Client: How does a small helical binder grip a face of beta strands where oily valines and isoleucines lie among threonines, serines and charged side chains? My target is a DUF6795 domain-containing protein from Vibrio.

Target sequence: MLSASYPISGIADIISLSPNPNKVAPAVSGQLFENQQPVPGATVVRTIITNRTIVEIVKTDKNGYFKFTPFHYDFPIQTKSSDTIRSMINITAEYGKNSKAIWSSEHAGSHYLPFMPPAMKDLSCDMNESVNLYEFSSGYQQILPTRVTSVCQLSRE

Starting minibinder, 92 residues: MTLEEIYEEHHDEIMEILAALNNGFVKIPMDEFEELLKNPGKRIEALAILKSQLTLVKANGGNKEAEKKAKEMLDFMYDNAEFTEEELAELQ

Consultant: It has to cover the oily patches while leaving polar groups with partners. In the starting model, binder helix 2 lies against target Ile49, Thr53 and Met88, helix 3 crosses target Ile57, Thr92 and Ser99, and helix 4 reaches target Gly96 and Lys97. All structures and binding outcomes here are computed, not measured.

Client: Would tyrosine in place of the binder's Leu56 hurt how it sticks?

Consultant: Yes, it's predicted to hurt badly. Leu56 rests against target Asn90 and Thr92, and with tyrosine no reliable binding arrangement emerges. The ring may be too bulky there.

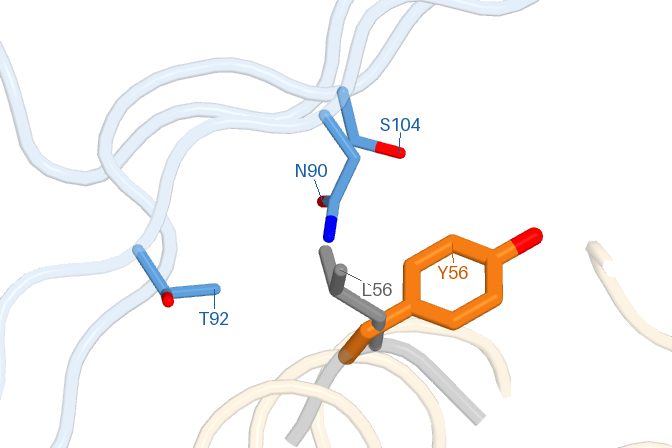
Tyrosine in place of Leu56 near target Asn90, Thr92 and Ser104, with the old side chain gray, the new one orange and target residues blue. These views use one predicted model apiece and draw its polar contacts as dashes; a bond that most other predictions lack is treated as absent in the text.

Client: How would you classify phenylalanine in place of Leu56, alanine in place of Asp75 and glutamine in place of Glu90, together?

Consultant: Strongly affinity-reducing, by prediction. Asp75 has no lasting contact and Glu90 makes a backbone hydrogen bond to target Lys59, but this design cannot be placed confidently. Another ring at 56 fits the crowding idea, though the blame can't be separated.

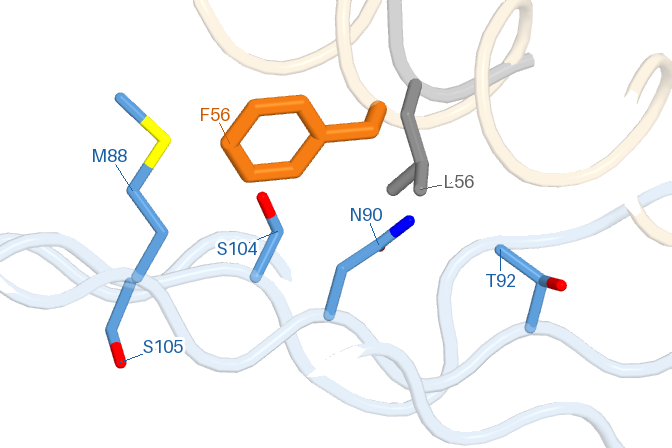
Phenylalanine in place of Leu56, with target Met88, Asn90 and Thr92.

Client: Assume alanine in place of Glu32. Is binding predicted to drop?

Consultant: No, it's predicted to rise, and this becomes the parent sequence, on which further substitutions are made. Neither residue steadily touches the target, so the benefit looks indirect. Elsewhere, binder Lys51 gains a salt bridge with target Glu94.

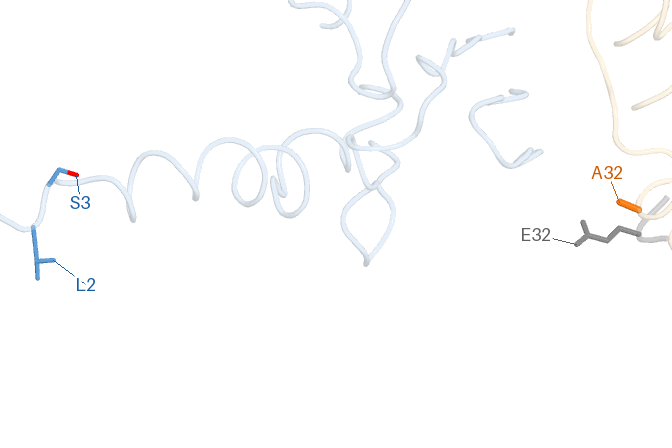
Alanine in place of Glu32, with target Leu2 and Ser3.

Client: Would lysine in place of Ala32 hurt?

Consultant: No real effect is expected, so alanine stays. Position 32 still has no regular partner. Binder Gln92 gains contact with target Tyr95 and Gly96, while binder Asp79 loses its salt bridge to target Lys97, perhaps an even trade.

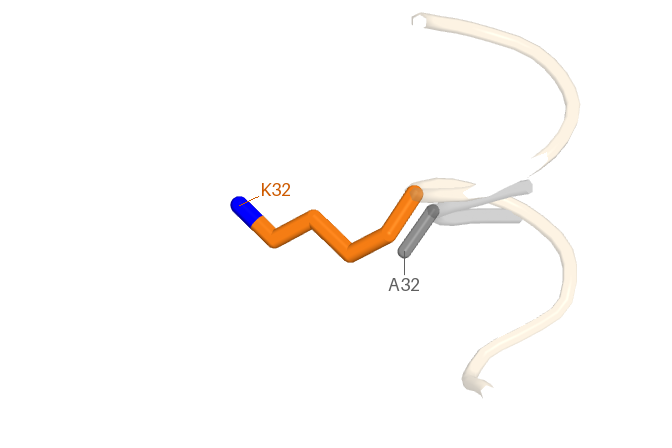
Lysine in place of Ala32, with no target residue near enough to draw.

Client: Classify a design with leucine in place of Phe25, tyrosine in place of Ser52 and leucine in place of Gln92.

Consultant: Predicted to be sharply affinity-reducing, with no dependable complex. In the parent sequence, Phe25 leans on target Met88 and Gln92 only grazes the surface. Ser52 nestles against target Val45 and hydrogen-bonds to target Thr92 and Glu94. Tyrosine plausibly overfills that spot, but no substitution is isolated.

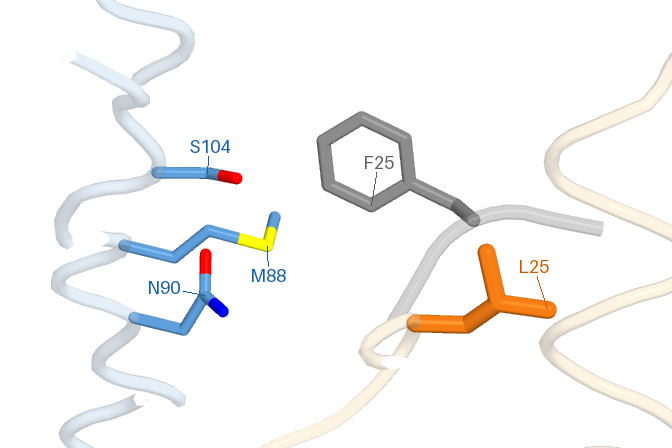
Leucine in place of Phe25, overlaid on the earlier pose, with target Met88, Asn90 and Ser104.

Client: Suppose arginine stands in place of Tyr78. Does predicted binding fall?

Consultant: Yes, steeply. Tyrosine lies against target Lys97, whereas arginine brings a positive charge near that lysine and probably repels it. The binder shifts, losing hydrogen bonds to target Gly96 and Glu94 and the salt bridge to Lys97.

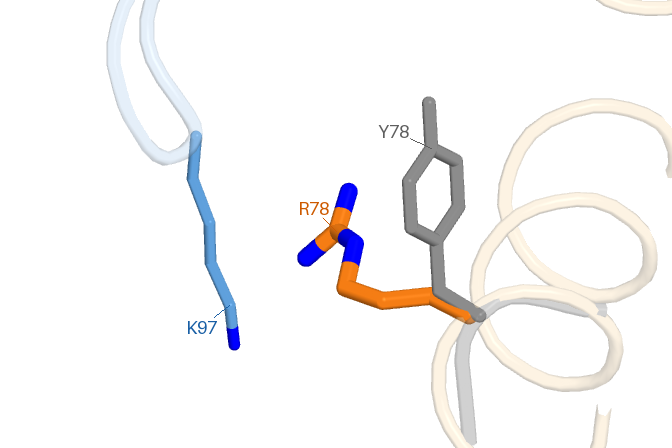
Arginine in place of Tyr78 beside target Lys97, with the old binder overlaid on the new pose.

Client: Would serine in place of Thr55 weaken the grip?

Consultant: Yes, severely, the prediction says. Thr55 sits against target Thr92, Ser99 and Lys100, hydrogen-bonding to Ser99. Serine keeps the hydroxyl yet yields no convincing complex, suggesting that threonine's methyl group matters for the fit.

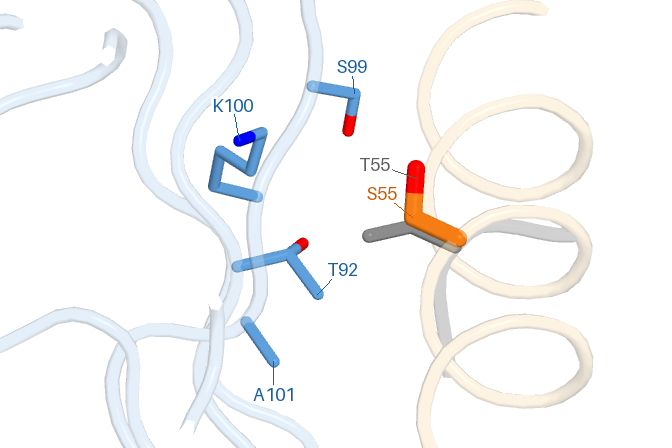
Serine in place of Thr55, overlaid on the earlier pose, with target Thr92, Ser99 and Lys100.

Client: Is methionine in place of Lys58 affinity-enhancing, affinity-reducing or neutral?

Consultant: Strongly affinity-enhancing in the model, making this the parent sequence. Lysine has no stable contact, and methionine merely brushes target Ser99, which hardly explains the gain. The binder does resettle, bringing its Phe25 against target Ile49, Arg86 and Ser87 while giving up some other contacts. That fuller seating of the ring may be the benefit.

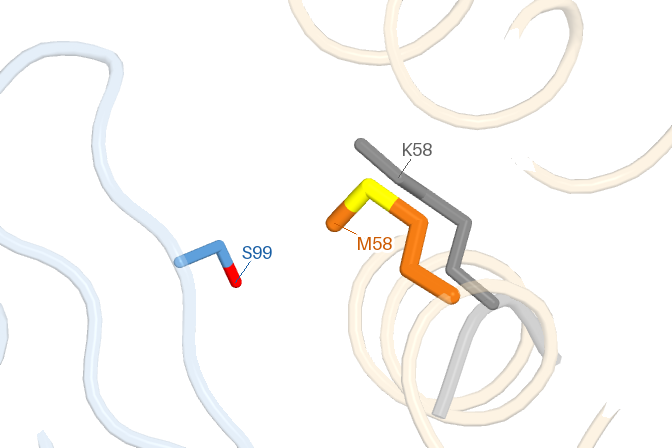
Methionine in place of Lys58, with target Ser99.

Client: With lysine in place of Glu45, is binding expected to drop?

Consultant: Yes, it's predicted to drop. Glutamate lies on target Val55, while lysine meets target Ile57 instead. The binder moves and its Phe25 leaves target Ile49, Ser87 and Glu106, so the cost may arise away from the substitution.

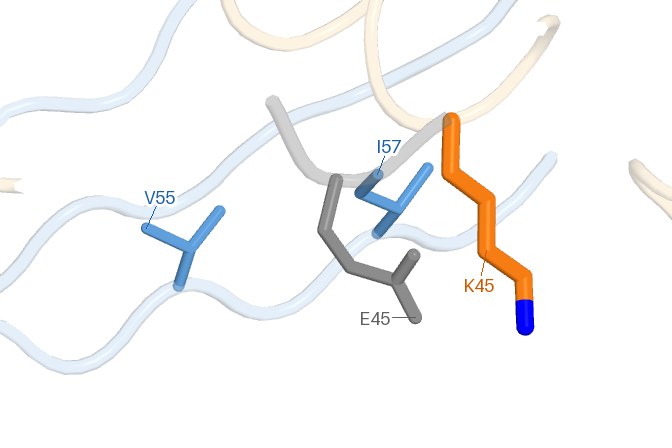
Lysine in place of Glu45, with target Val55 and Ile57.

Client: How do you class lysine in place of Ala32, lysine in place of Asn60 and arginine in place of Tyr78, combined?

Consultant: As heavily affinity-reducing, by prediction. Ala32 now rests on target Thr53, which Lys32 only skims. Lys60 keeps asparagine's hydrogen bond to target Ser104 but loses target Thr149. Arg78 trades packing against target Gly96 and Lys97 for a like-charge encounter with Lys97. Any of these could contribute.

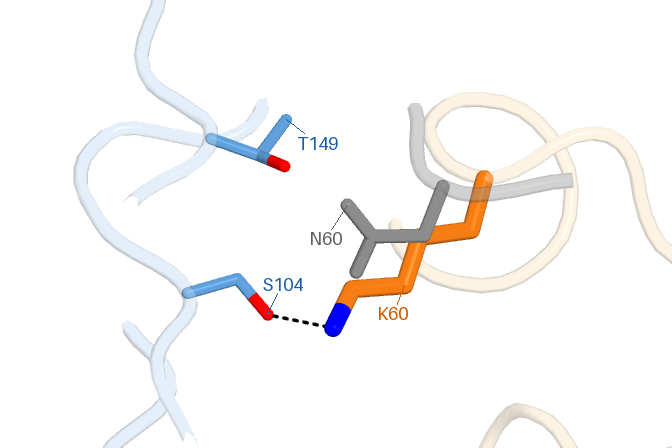
Lysine in place of Asn60, with target Ser104 and Thr149.

Client: And which class for lysine in place of Ala32 alone, in this parent sequence?

Consultant: Predicted to be strongly affinity-reducing. Alanine's contact with target Thr53 gives way to a glancing one with target Val55, and the shifted binder pulls its Phe25 off target Ile49, Arg86 and Ser87. A formerly neutral substitution apparently becomes costly once its position joins the interface.

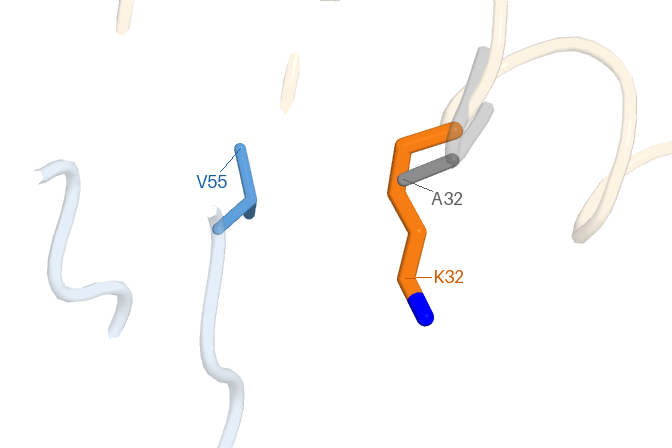
Lysine in place of Ala32 near target Val55, with the old binder overlaid on the new pose.

Client: Assume alanine in place of Pro29, lysine in place of Asn60 and arginine in place of Tyr78. Is a drop predicted?

Consultant: No, binding is predicted to rise, and all three enter the parent sequence. Ala29 touches target Ile49 more lightly than proline does, and Lys60 gives up asparagine's contacts. Arg78, however, now forms a salt bridge with target Glu94 and hydrogen-bonds to target Ser99 and the backbone of Gly96 and Lys97. That network may supply the gain, but arginine misses it in earlier designs, so credit belongs to the combination.

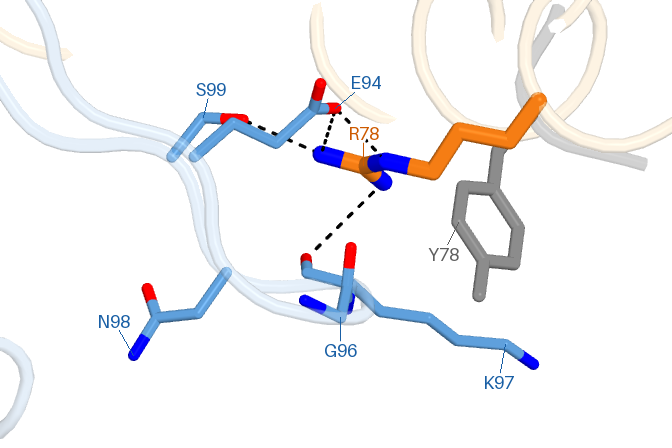
Arginine in place of Tyr78, with target Glu94, Gly96, Lys97 and Ser99.

Client: Would isoleucine in place of Ala32 hurt?

Consultant: Yes, it's predicted to hurt. Both residues contact target Thr53, but binder Ile44 loses target Ile57, and binder Arg78 loses hydrogen bonds to target Lys97 and Ser99. Extra bulk here may disturb distant contacts.

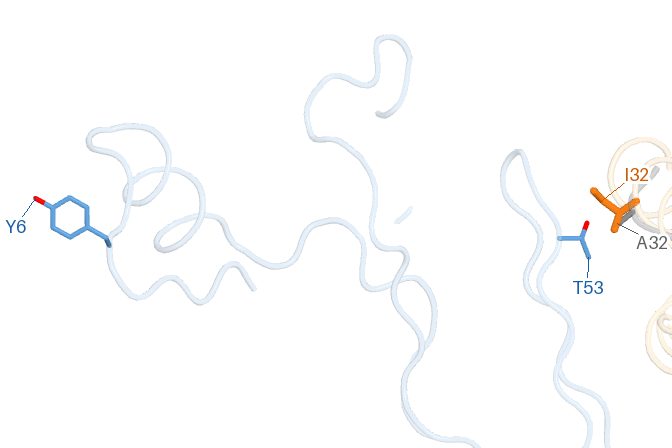
Isoleucine in place of Ala32, with target Tyr6 and Thr53.

Client: Classify isoleucine in place of Glu45.

Consultant: Greatly affinity-reducing, as modelled. Glu45 lies against target Val55, seemingly a good partner for isoleucine, yet the design finds no trustworthy placement. The contacts don't explain why.

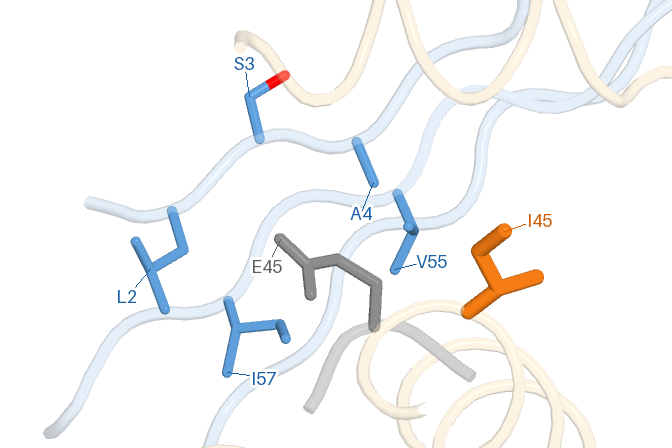
Isoleucine in place of Glu45, overlaid on the earlier pose, with target Val55 and Ile57.

Client: Take glutamine in place of Ile28, tryptophan in place of Glu45 and glutamine in place of Arg78. Does predicted binding decline?

Consultant: Yes, a large drop is predicted. Gln28 loses isoleucine's packing against target Ile49 and Arg52 and its backbone hydrogen bond to target Thr53. Position 45 moves from target Val55 to Ile57, and Gln78 keeps only a faint touch on target Lys97. The nonpolar and polar losses probably both matter.

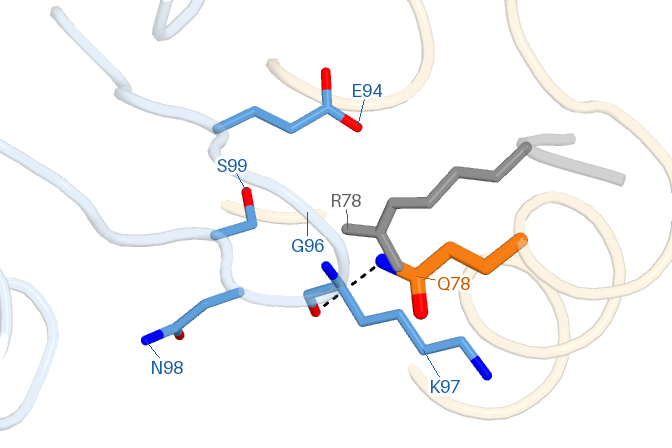
Glutamine in place of Arg78, with target Glu94, Gly96, Lys97 and Ser99.

Client: Would glutamate in place of Phe25 hurt binding?

Consultant: Yes, it's expected to. The ring spans target Ile49, Arg86, Ser87, Met88 and Glu106. Glutamate retains only Glu106, whose matching negative charge likely repels it, and the binder shifts.

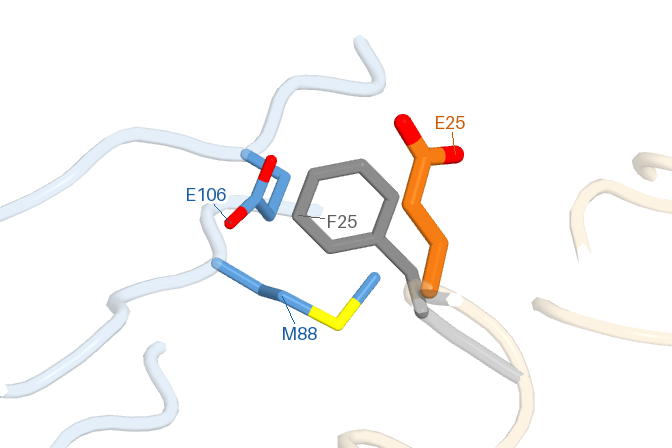
Glutamate in place of Phe25 near target Met88 and Glu106, with the old binder overlaid on the new pose.

Client: Is isoleucine in place of Leu91 enhancing, reducing or neutral?

Consultant: Neutral for predicted affinity, so leucine stays. Leu91 touches target Ile57 and Lys59, and isoleucine keeps only Lys59, a loss this loop position seems to tolerate.

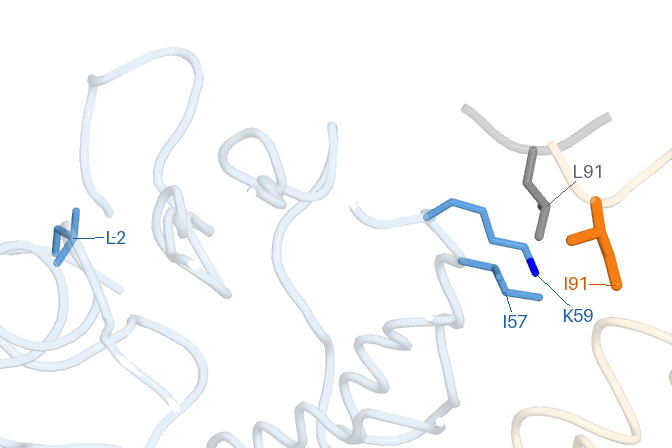
Isoleucine in place of Leu91, with target Leu2, Ile57 and Lys59.

Client: Which design comes out best overall?

Consultant: The one carrying Ala29, Ala32, Met58, Lys60 and Arg78. It has a confidently modelled interface and is predicted to bind far better than the start.

Final sequence: MTLEEIYEEHHDEIMEILAALNNGFVKIAMDAFEELLKNPGKRIEALAILKSQLTLVMAKGGNKEAEKKAKEMLDFMRDNAEFTEEELAELQ

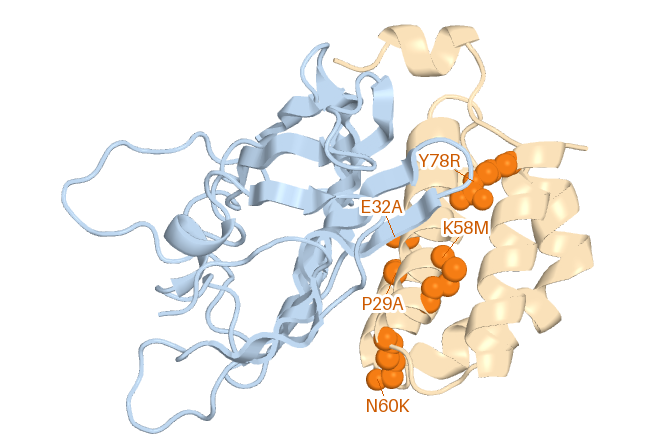
The whole final complex, with the target pale blue, the binder pale orange and side chains that differ from the start as orange spheres.

Client: So what does this target want from a binder?

Consultant: The predictions favor nonpolar side chains on helix 2, with Phe25 over target Ile49 and Met88, Ile28 alongside, and a small alanine at 32 against target Thr53. On helix 3, they favor Ser52, Thr55 and Leu56 fitted around target Thr92, glutamate at 45, and methionine over lysine at 58. At the polar edge, binder Lys51 and Arg78 pair with target Glu94, though arginine is favored only in the design that also has Ala29 and Lys60.

They argue against aromatic rings at 56, trimming Thr55 to serine, a negative charge at 25, lysine or isoleucine at 45, and bulk at 32 once it meets the target. They also disfavor a positive charge at 78 that sits beside target Lys97 without reaching target Glu94.